Side-chain recognition at an AraC effector-binding domain

The target, an AraC effector-binding domain-containing protein from Burkholderia, presents a chemically mixed site. Aromatic side chains from its strands and helices lie among acidic residues and proline-containing loops. A binder must cover the nonpolar surface while accommodating the charges and backbone groups around it.

Target sequence: MTEYRVEIRQARAIDVLAVDHVGPYPEINRAFDTLSAWIGERGLFGPETQCIGIFHDDPHTTPAEQLHAQACFALGPATASINVTPPVTHAAIAGGEHAVLVHRGPYADLQQAYDWLYGTWLPNSGRESADAPPFELYLNSPADTQPADLVTEIHVPLR

Starting minibinder, 63 residues: NDARAAELYFRLFFTYMEAAAKGDDERAEFIRSLMRRASAAMRRGADPEAIQEIEDELREYLQ

Co-folded model of the target and the binder:
Amino acid sequence: MTEYRVEIRQARAIDVLAVDHVGPYPEINRAFDTLSAWIGERGLFGPETQCIGIFHDDPHTTPAEQLHAQACFALGPATASINVTPPVTHAAIAGGEHAVLVHRGPYADLQQAYDWLYGTWLPNSGRESADAPPFELYLNSPADTQPADLVTEIHVPLR
Amino acid sequence: NDARAAELYFRLFFTYMEAAAKGDDERAEFIRSLMRRASAAMRRGADPEAIQEIEDELREYLQ
């Protein structure tokens, strides 16, 4: 366990394609499978692909079977122009200031980073979270990275 | 083509995340080994036979 580091960044809005997931957050892979198949069938994956998870509910206060998340891919500048069919929808991550925690370590440890970010950092920061959900950006891959070296950005949009 | 390989890769990635989050280390490591092979296949032009072999192994493992 190391000290967490948080940066305040001015972020651009990000247009994404999304599939909703309702249920325990570790099971979001089902929504990602659906979205990945939809994108793959249409040949839309490319080098600008970004994988994003948006987490709308606090697992400490919402029953697991009611948790709402969105599996998302950003596919580059033309993402908003892609015609979609259900269950795939368009969504946007708002730009503005974000508190960004750069997490290094196994994905199993992410929940304690959220707990620290919301329970310790944010109350002592002088800032307030926006009325937008936190989201995760997955910056490297288990394919070529040991669990201890995985990098995930947790973004909390700020007011 | 690259689309099939990318789809397989992300399926493996999120399967890995689920296993890792649940603390199923043996499952997570097996999936990570498939991800390495999928990533390598993608760098070599997404050979359909290599991709099919990985898809088959994943299917059998998940039975």
């Amino acid at each position: 366990m190391t000290e967490y580091r948080v940066e305040i960044r001015q972020a651009r809005a990000i247009d994404v394609l999304a599939v909703d997931h309702v249920g325990p957050y570790p099971e979001i892979n089902r929504a990602f499978d659906t979205l990945s198949a939809w994108i793959g069938e249409r040949g839309l994956f490319g080098p600008e692909t970004q994988c994003i998870g948006i987490f709308h509910d606090d697992p400490h206060t919402t029953p697991a079977e009611q948790l709402h998340a969105q599996a998302c891919f950003a596919l580059g500048p033309a993402t908003a122009s892609i015609n979609v069919t259900p269950p795939v929808t368009h969504a946007a991550i708002a730009g503005g200031e974000h508190a960004v925690l750069v997490h290094r370590g196994p994905y199993a440890d992410l929940q304690q980073a959220y707990d620290w970010l919301y329970g310790t950092w944010l109350p002592n920061s002088g800032r307030e979270s926006a009325d937008a959900p936190p989201f995760e950006l997955y910056l490297n891959s288990p394919a070529d990275t040991q669990p201890a070296d995985l990098v995930t950005e947790i973004h909390v949009p700020l007011r | 083509n690259d689309a099939r390989a990318a789809e397989l890769y992300f399926r493996l990635f999120f399967t890995y995340m689920e296993a890792a989050a649940k603390g199923d280390d043996e499952r997570a490591e097996f999936i990570r080994s498939l991800m390495r092979r999928a990533s390598a296949a993608m760098r070599r032009g997404a050979d359909p036979e290599a991709i099919q072999e990985i898809e088959d192994e994943l299917r059998e493992y998940l039975q």

The structures here are computed models, and every binding outcome is a prediction drawn from them. The binder's first helix supplies most of the starting contacts, while its second meets the target loop around P142 and A143. Each step mutates the best design so far, called the parent, which is replaced only when a variant improves on it.

Step 1. The E18S variant, set against the starting design, is predicted to be a stronger binder. In the first helix, binder E18 rests on target P26 and N29 and hydrogen-bonds to N29, but its carboxylate lies near that of target E27. Serine only grazes P26, and relief of the repulsion probably outweighs the lost contacts. Elsewhere, binder A20 meets target Y107, and binder R32 gains a hydrogen bond to the backbone of target T145. This variant becomes the parent.

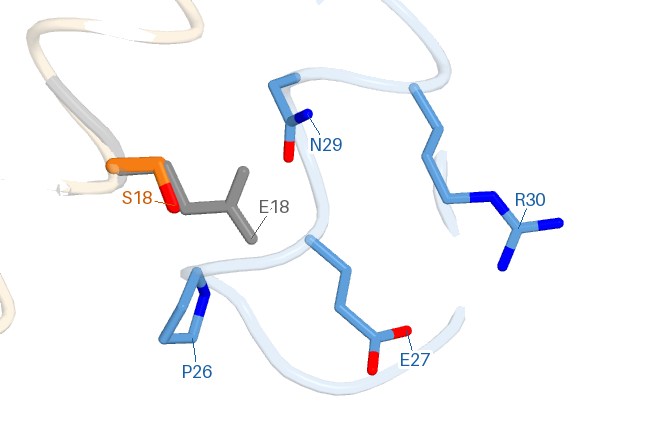
E18S near target P26, E27, N29 and R30, with the old side chain gray, the new one orange and target residues blue. Dashes in these pictures mark polar contacts in a single prediction; some don't hold up in repeat predictions, and the text doesn't count them.

Step 2. The modeled interface after S18I is plausibly far less stable. The parent's serine makes only glancing contact with target P26, and the isoleucine variant cannot be placed reliably on the target. Although also uncharged, isoleucine is branched and nonpolar, and may fit poorly beside P26 and the amide of target N29. Serine stays.

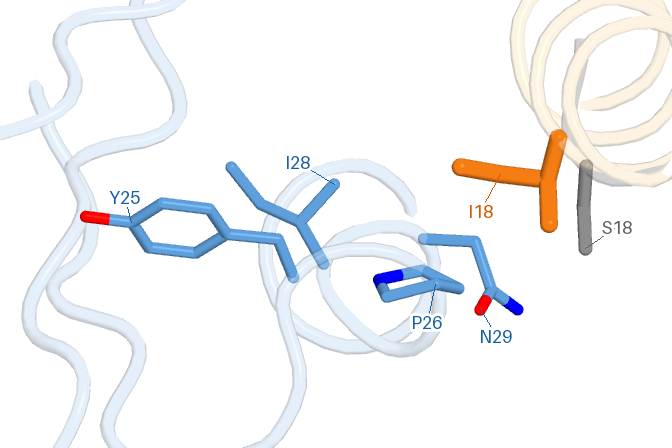
S18I beside target Y25, P26, I28 and N29.

Step 3. For Y16D with R36Y, the predicted binding outlook is strongly negative. Binder Y16 lies against target Y107 and P142, and binder R36, in the second helix, against target A143. The variant has no dependable bound model. Replacing a ring with a short carboxylate could strip cover from nonpolar surface, but the cost of either mutation alone is unknown.

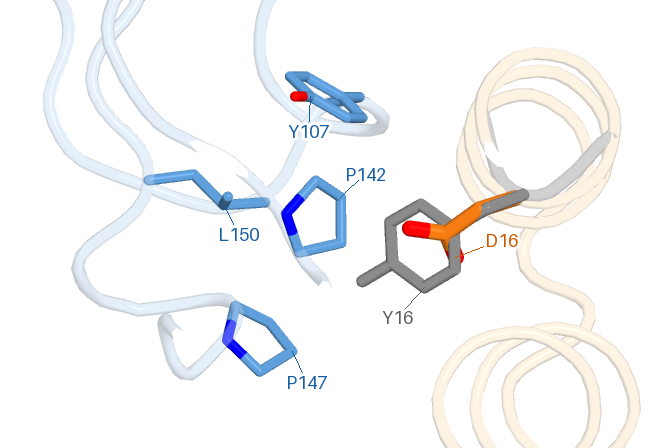
Y16D laid onto the parent's pose, with target Y107, P142, P147 and L150.

Step 4. The F10M variant is expected to bind much more weakly than the parent. Binder F10, in the first helix, sits in a largely nonpolar patch formed by target F45, T49 and F73. With methionine, the complex has no well-defined arrangement. Hydrophobicity alone seems insufficient here, since a flexible chain does not reproduce a flat, rigid ring.

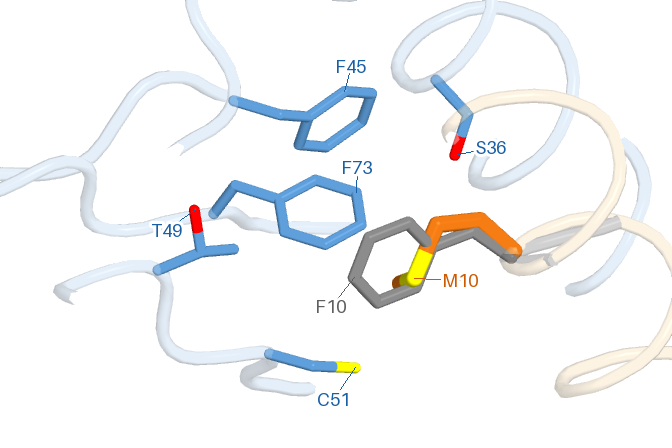
F10M laid onto the parent's pose, with target S36, F45, T49, C51 and F73.

Step 5. After F13R, the computed interface is plausibly less stable. Binder F13 presses against target Y138 and P142. Arginine instead touches target S141 and hydrogen-bonds to the backbone of target N140. Binder M17 picks up target F32, while binder R32 loses its bond to target T145. The new polar contact apparently does not repay the lost ring packing, and phenylalanine is kept.

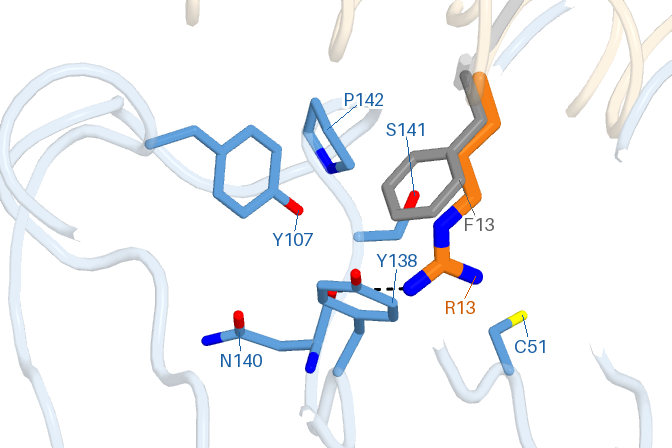
F13R among target C51, Y107, Y138, N140, S141 and P142.

Step 6. The predicted outlook for R32M is likely neutral. From the second helix, binder R32 hydrogen-bonds to the backbone of target P142 and T145 and leans on P142 and Q146. Methionine retains only the packing against P142, and binder A20 loses target Y107. However, binder R36 now bonds to the P142 backbone, which may compensate. With no clear gain, the parent stands.

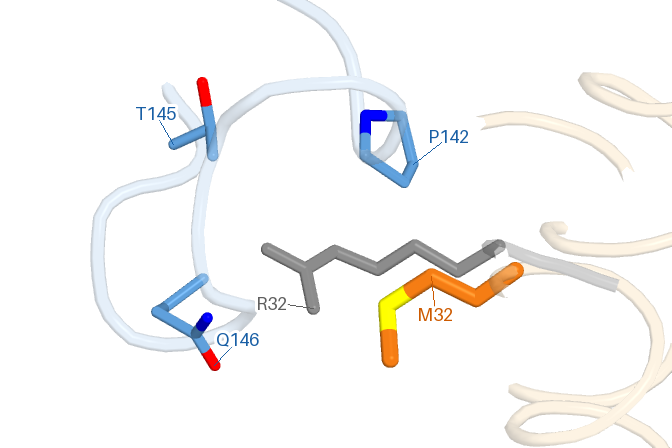
R32M beside target P142, T145 and Q146.

Step 7. The variant carrying D2R and F13K is predicted to be a far weaker binder. Binder D2, near the start of the first helix, has no persistent target contact, whereas binder F13 covers target Y138 and P142. The variant's placement is uncertain. Putting a charge in place of that ring is the likelier cause, by analogy with F13R, although D2R may contribute.

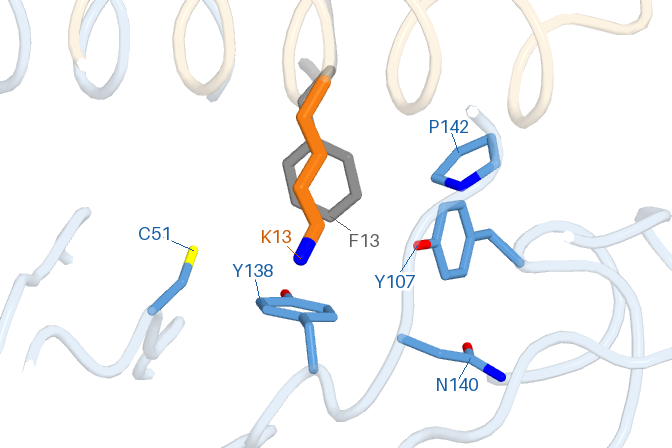
F13K among target C51, Y107, Y138, N140 and P142.

Step 8. The modeled interface after F14L is plausibly less stable. Binder F14, midway along the first helix, spans target N29, F32, C51 and F73, but leucine reaches only F32. New contacts from binder E7 to target G40 and from binder F13 to target C51 do not rescue it. Leucine is probably too small to fill the space that the ring occupies.

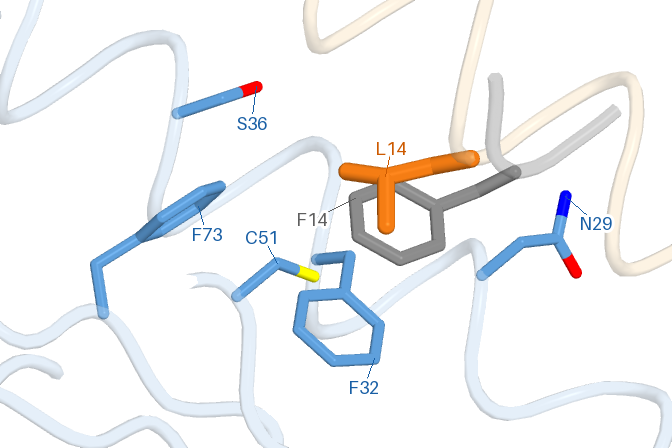
F14L among target N29, F32, S36, C51 and F73.

Step 9. For R11E with F14L, the computed outlook is strongly negative. In the parent, binder R11 brushes target D33 and binder F14 fills the space by target F32 and C51. The double variant yields no trustworthy complex. Since F14L alone does less harm, R11E appears to add to the loss, perhaps by bringing a negative charge close to D33.

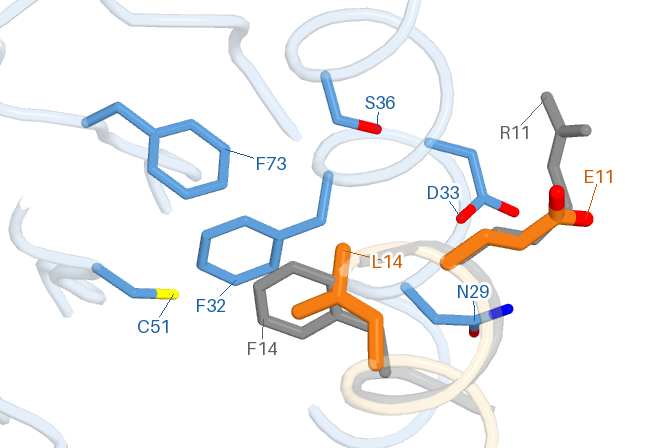
F14L and R11E with target N29, F32, D33, S36, C51 and F73.

Step 10. The M17L variant is expected to bind far more weakly than the parent. Binder M17 extends from the first helix to target Y107 and Y138. No convincing bound arrangement emerges for leucine. It is similarly nonpolar but shorter and branched, so it may lack the reach or shape to lie against these rings.

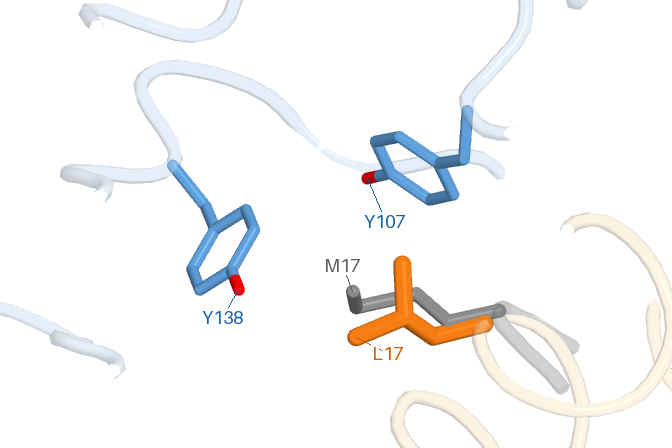
M17L beside target Y107 and Y138.

Step 11. After E7W, the predicted interface is plausibly much less stable. Binder E7, early in the first helix, rests on target A37, and the tryptophan variant has no reliable placement. The indole could crowd the target helix that carries A37, but the parent's modest contact does little to explain so large a loss.

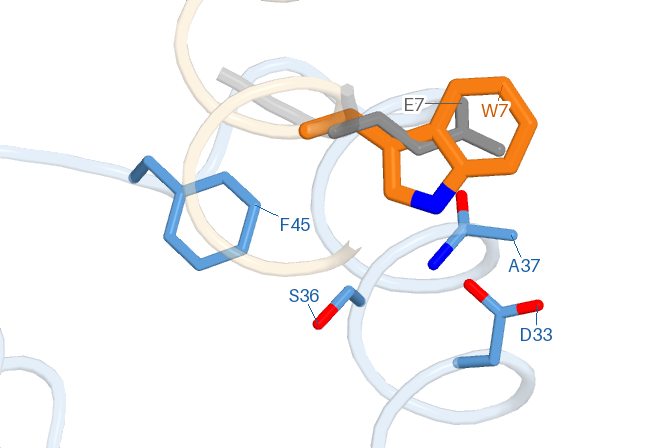
E7W near target D33, S36, A37 and F45.

Step 12. The modeled binding outlook for M35W is strongly negative. Binder M35, in the second helix, lies against target P142 and A143. With tryptophan, the binder's position on the target is unresolved. A flexible chain can adapt to this loop, whereas a large, rigid ring system may not fit.

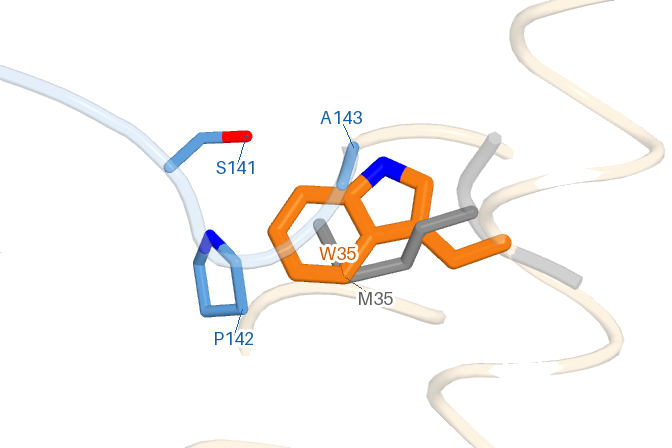
M35W beside target S141, P142 and A143.

Step 13. The variant with R32S and R36Q is predicted to be a much weaker binder. Binder R32 bonds to the backbone of target P142 and T145, and binder R36 rests on target A143. Shortening both leaves no credible model of the complex. In step 6, R36 supplies a backbone bond when R32 is replaced, so losing both arginines may remove that fallback. The separate contributions remain unknown.

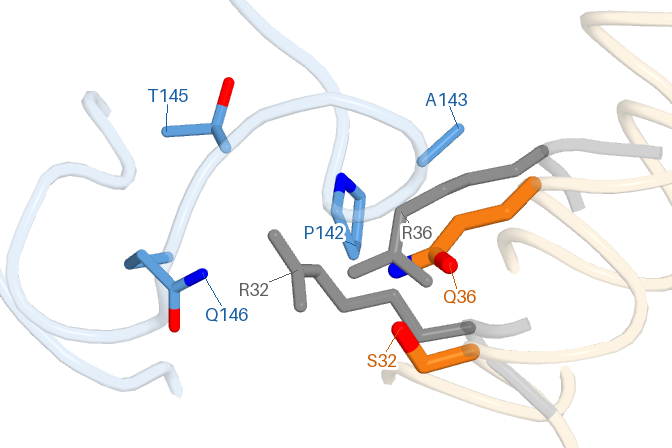
R32S and R36Q with target P142, A143, T145 and Q146.

Step 14. After F13Y with F14M, the computed interface is plausibly far less stable. Binder F13 covers target Y138 and P142, and binder F14 meets target N29, F32, C51 and F73. The variant cannot be positioned with any assurance. An added hydroxyl at 13 may lack room or a partner, and methionine at 14 gives up a ring. Either or both could be responsible.

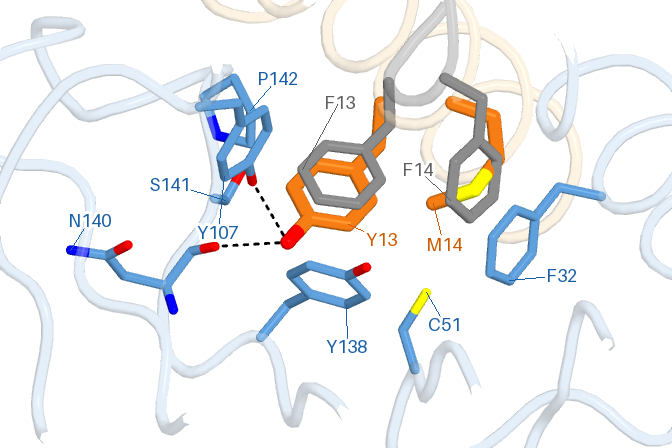
F13Y and F14M among target F32, C51, Y107, Y138, N140, S141 and P142.

Step 15. The predicted outlook for M17Y is strongly positive. Like the methionine, binder Y17 contacts target Y107 and Y138, but it also reaches target I28 and hydrogen-bonds to target E136. Binder F14 exchanges target F73 for Y138, and binder E7 adds target S36. Together with M17L, this suggests a site that rewards reach, with a ring for its nonpolar walls and a hydroxyl for the carboxylate. The new parent carries E18S and M17Y.

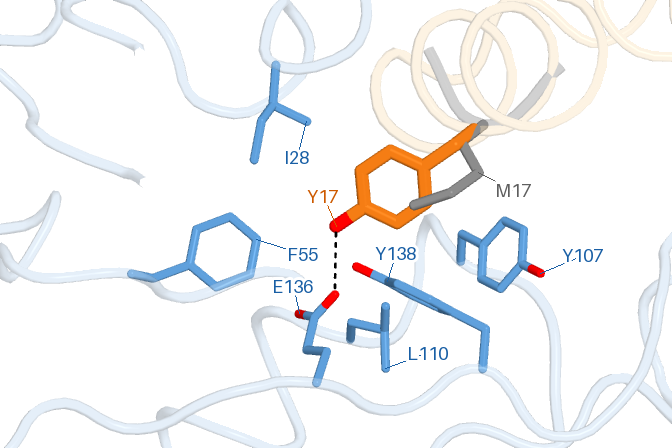
M17Y among target I28, F55, Y107, L110, E136 and Y138.

Step 16. The variant carrying R11Q and K22L is expected to bind far more weakly than this parent. Glutamine at binder position 11 skims target D33 as arginine does, and leucine at binder position 22 rests on target P26 as lysine does, so the contacts do not explain the loss. One possibility is electrostatic, since the mutations remove positive charge near target D33 and E27. The pair is not kept.

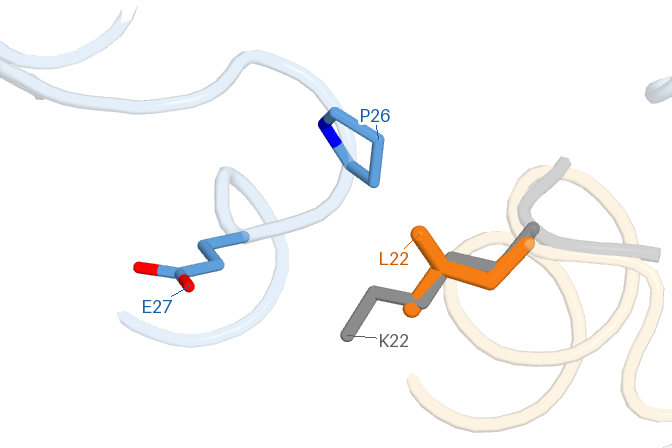
K22L beside target P26 and E27.

Step 17. The modeled interface after F10W is plausibly less stable. Tryptophan keeps the contacts of binder F10 with target F45, T49 and F73 and adds target C51, so contacts alone do not account for the result. Given the loss with methionine as well, this patch seems to prefer a ring of phenylalanine's size, and F10 remains.

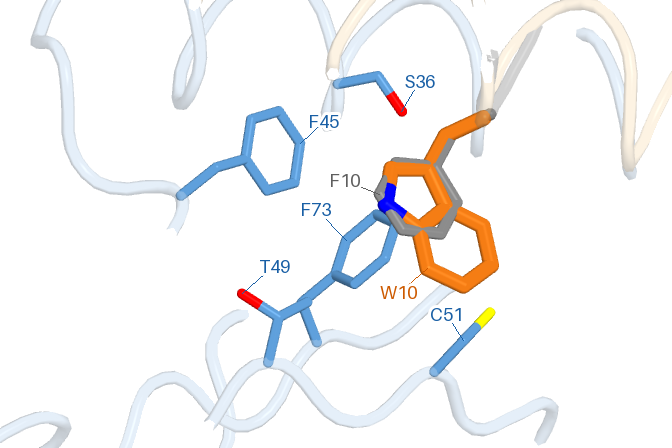
F10W among target S36, F45, T49, C51 and F73.

Step 18. For A21R with M35L, the computed outlook is likely positive. Binder A21, late in the first helix, touches only target P26. Arginine retains that contact, extends along target Y107 and forms a salt bridge with target E136. Binder L35 preserves methionine's contacts with target P142 and A143, and binder F13 gains target S141. The salt bridge is an attractive explanation, but neither mutation is tested alone. Both pass into the parent.

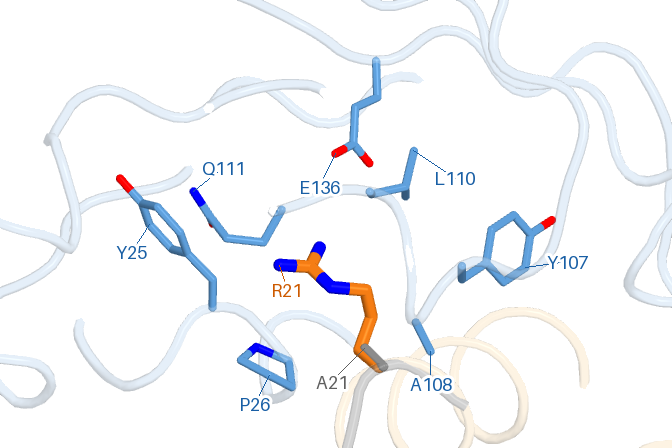
A21R among target Y25, P26, Y107, A108, L110, Q111 and E136.

Step 19. The R11Q variant, set against the parent, is predicted to be an equivalent binder. Binder R11 now lies against target D33, while glutamine makes only slight contact. A positive charge thus seems dispensable here. This points toward K22L, or the combination, as the cause of the loss in step 16, although the parents differ. Arginine is retained.

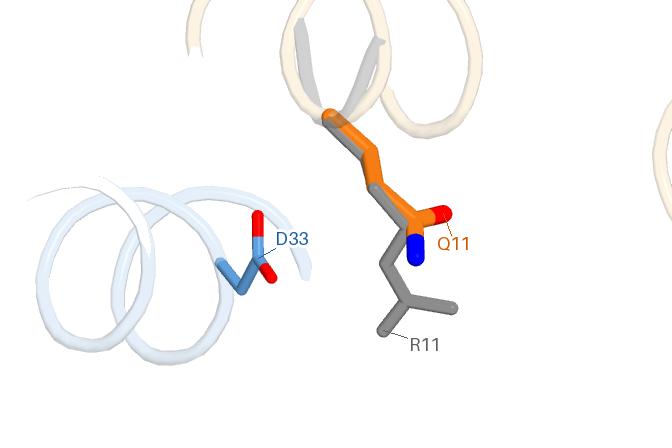
R11Q beside target D33.

The best design overall is the variant from step 18, carrying M17Y, E18S, A21R and M35L. It is predicted to bind far more strongly than the starting design, and its interface is modeled with confidence.

Final sequence: NDARAAELYFRLFFTYYSAARKGDDERAEFIRSLLRRASAAMRRGADPEAIQEIEDELREYLQ

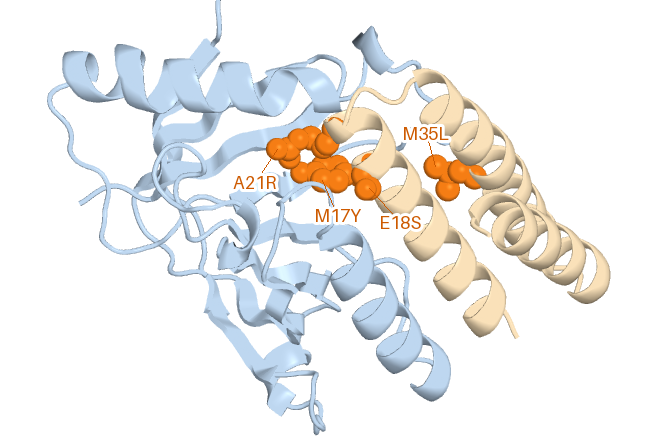
The final complex, with the target pale blue, the binder pale orange and the side chains that differ from the start as orange spheres.

The predictions favor an aromatic face on the binder's first helix, with each ring matched to its site. Phenylalanine suits position 10 against target F45, T49 and F73, position 13 against target Y138 and P142, and position 14 against target F32 and C51. Tyrosine at 17 gives the largest predicted gain, combining packing on target I28, Y107 and Y138 with a hydrogen bond to target E136. Binder Y16 adds cover over target Y107 and P142, though its value is never isolated.

Around these rings, the models favor polar groups that complement the target. A small, uncharged serine suits binder position 18, and in the final model it hydrogen-bonds to target N29 and the P26 backbone. Binder R21 and K22 form salt bridges with target E136 and E27, respectively. On the second helix, the favored arrangement keeps leucine or methionine at 35 and an arginine at 32 or 36 able to bond to the target's P142 backbone.

The predictions disfavor aliphatic replacements for the binder's rings at 10 and 14, positive charge at 13, leucine at 17, isoleucine at 18, and tryptophan at 7, 10 or 35. They also suggest keeping carboxylates away from target E27 and, more tentatively, from target D33.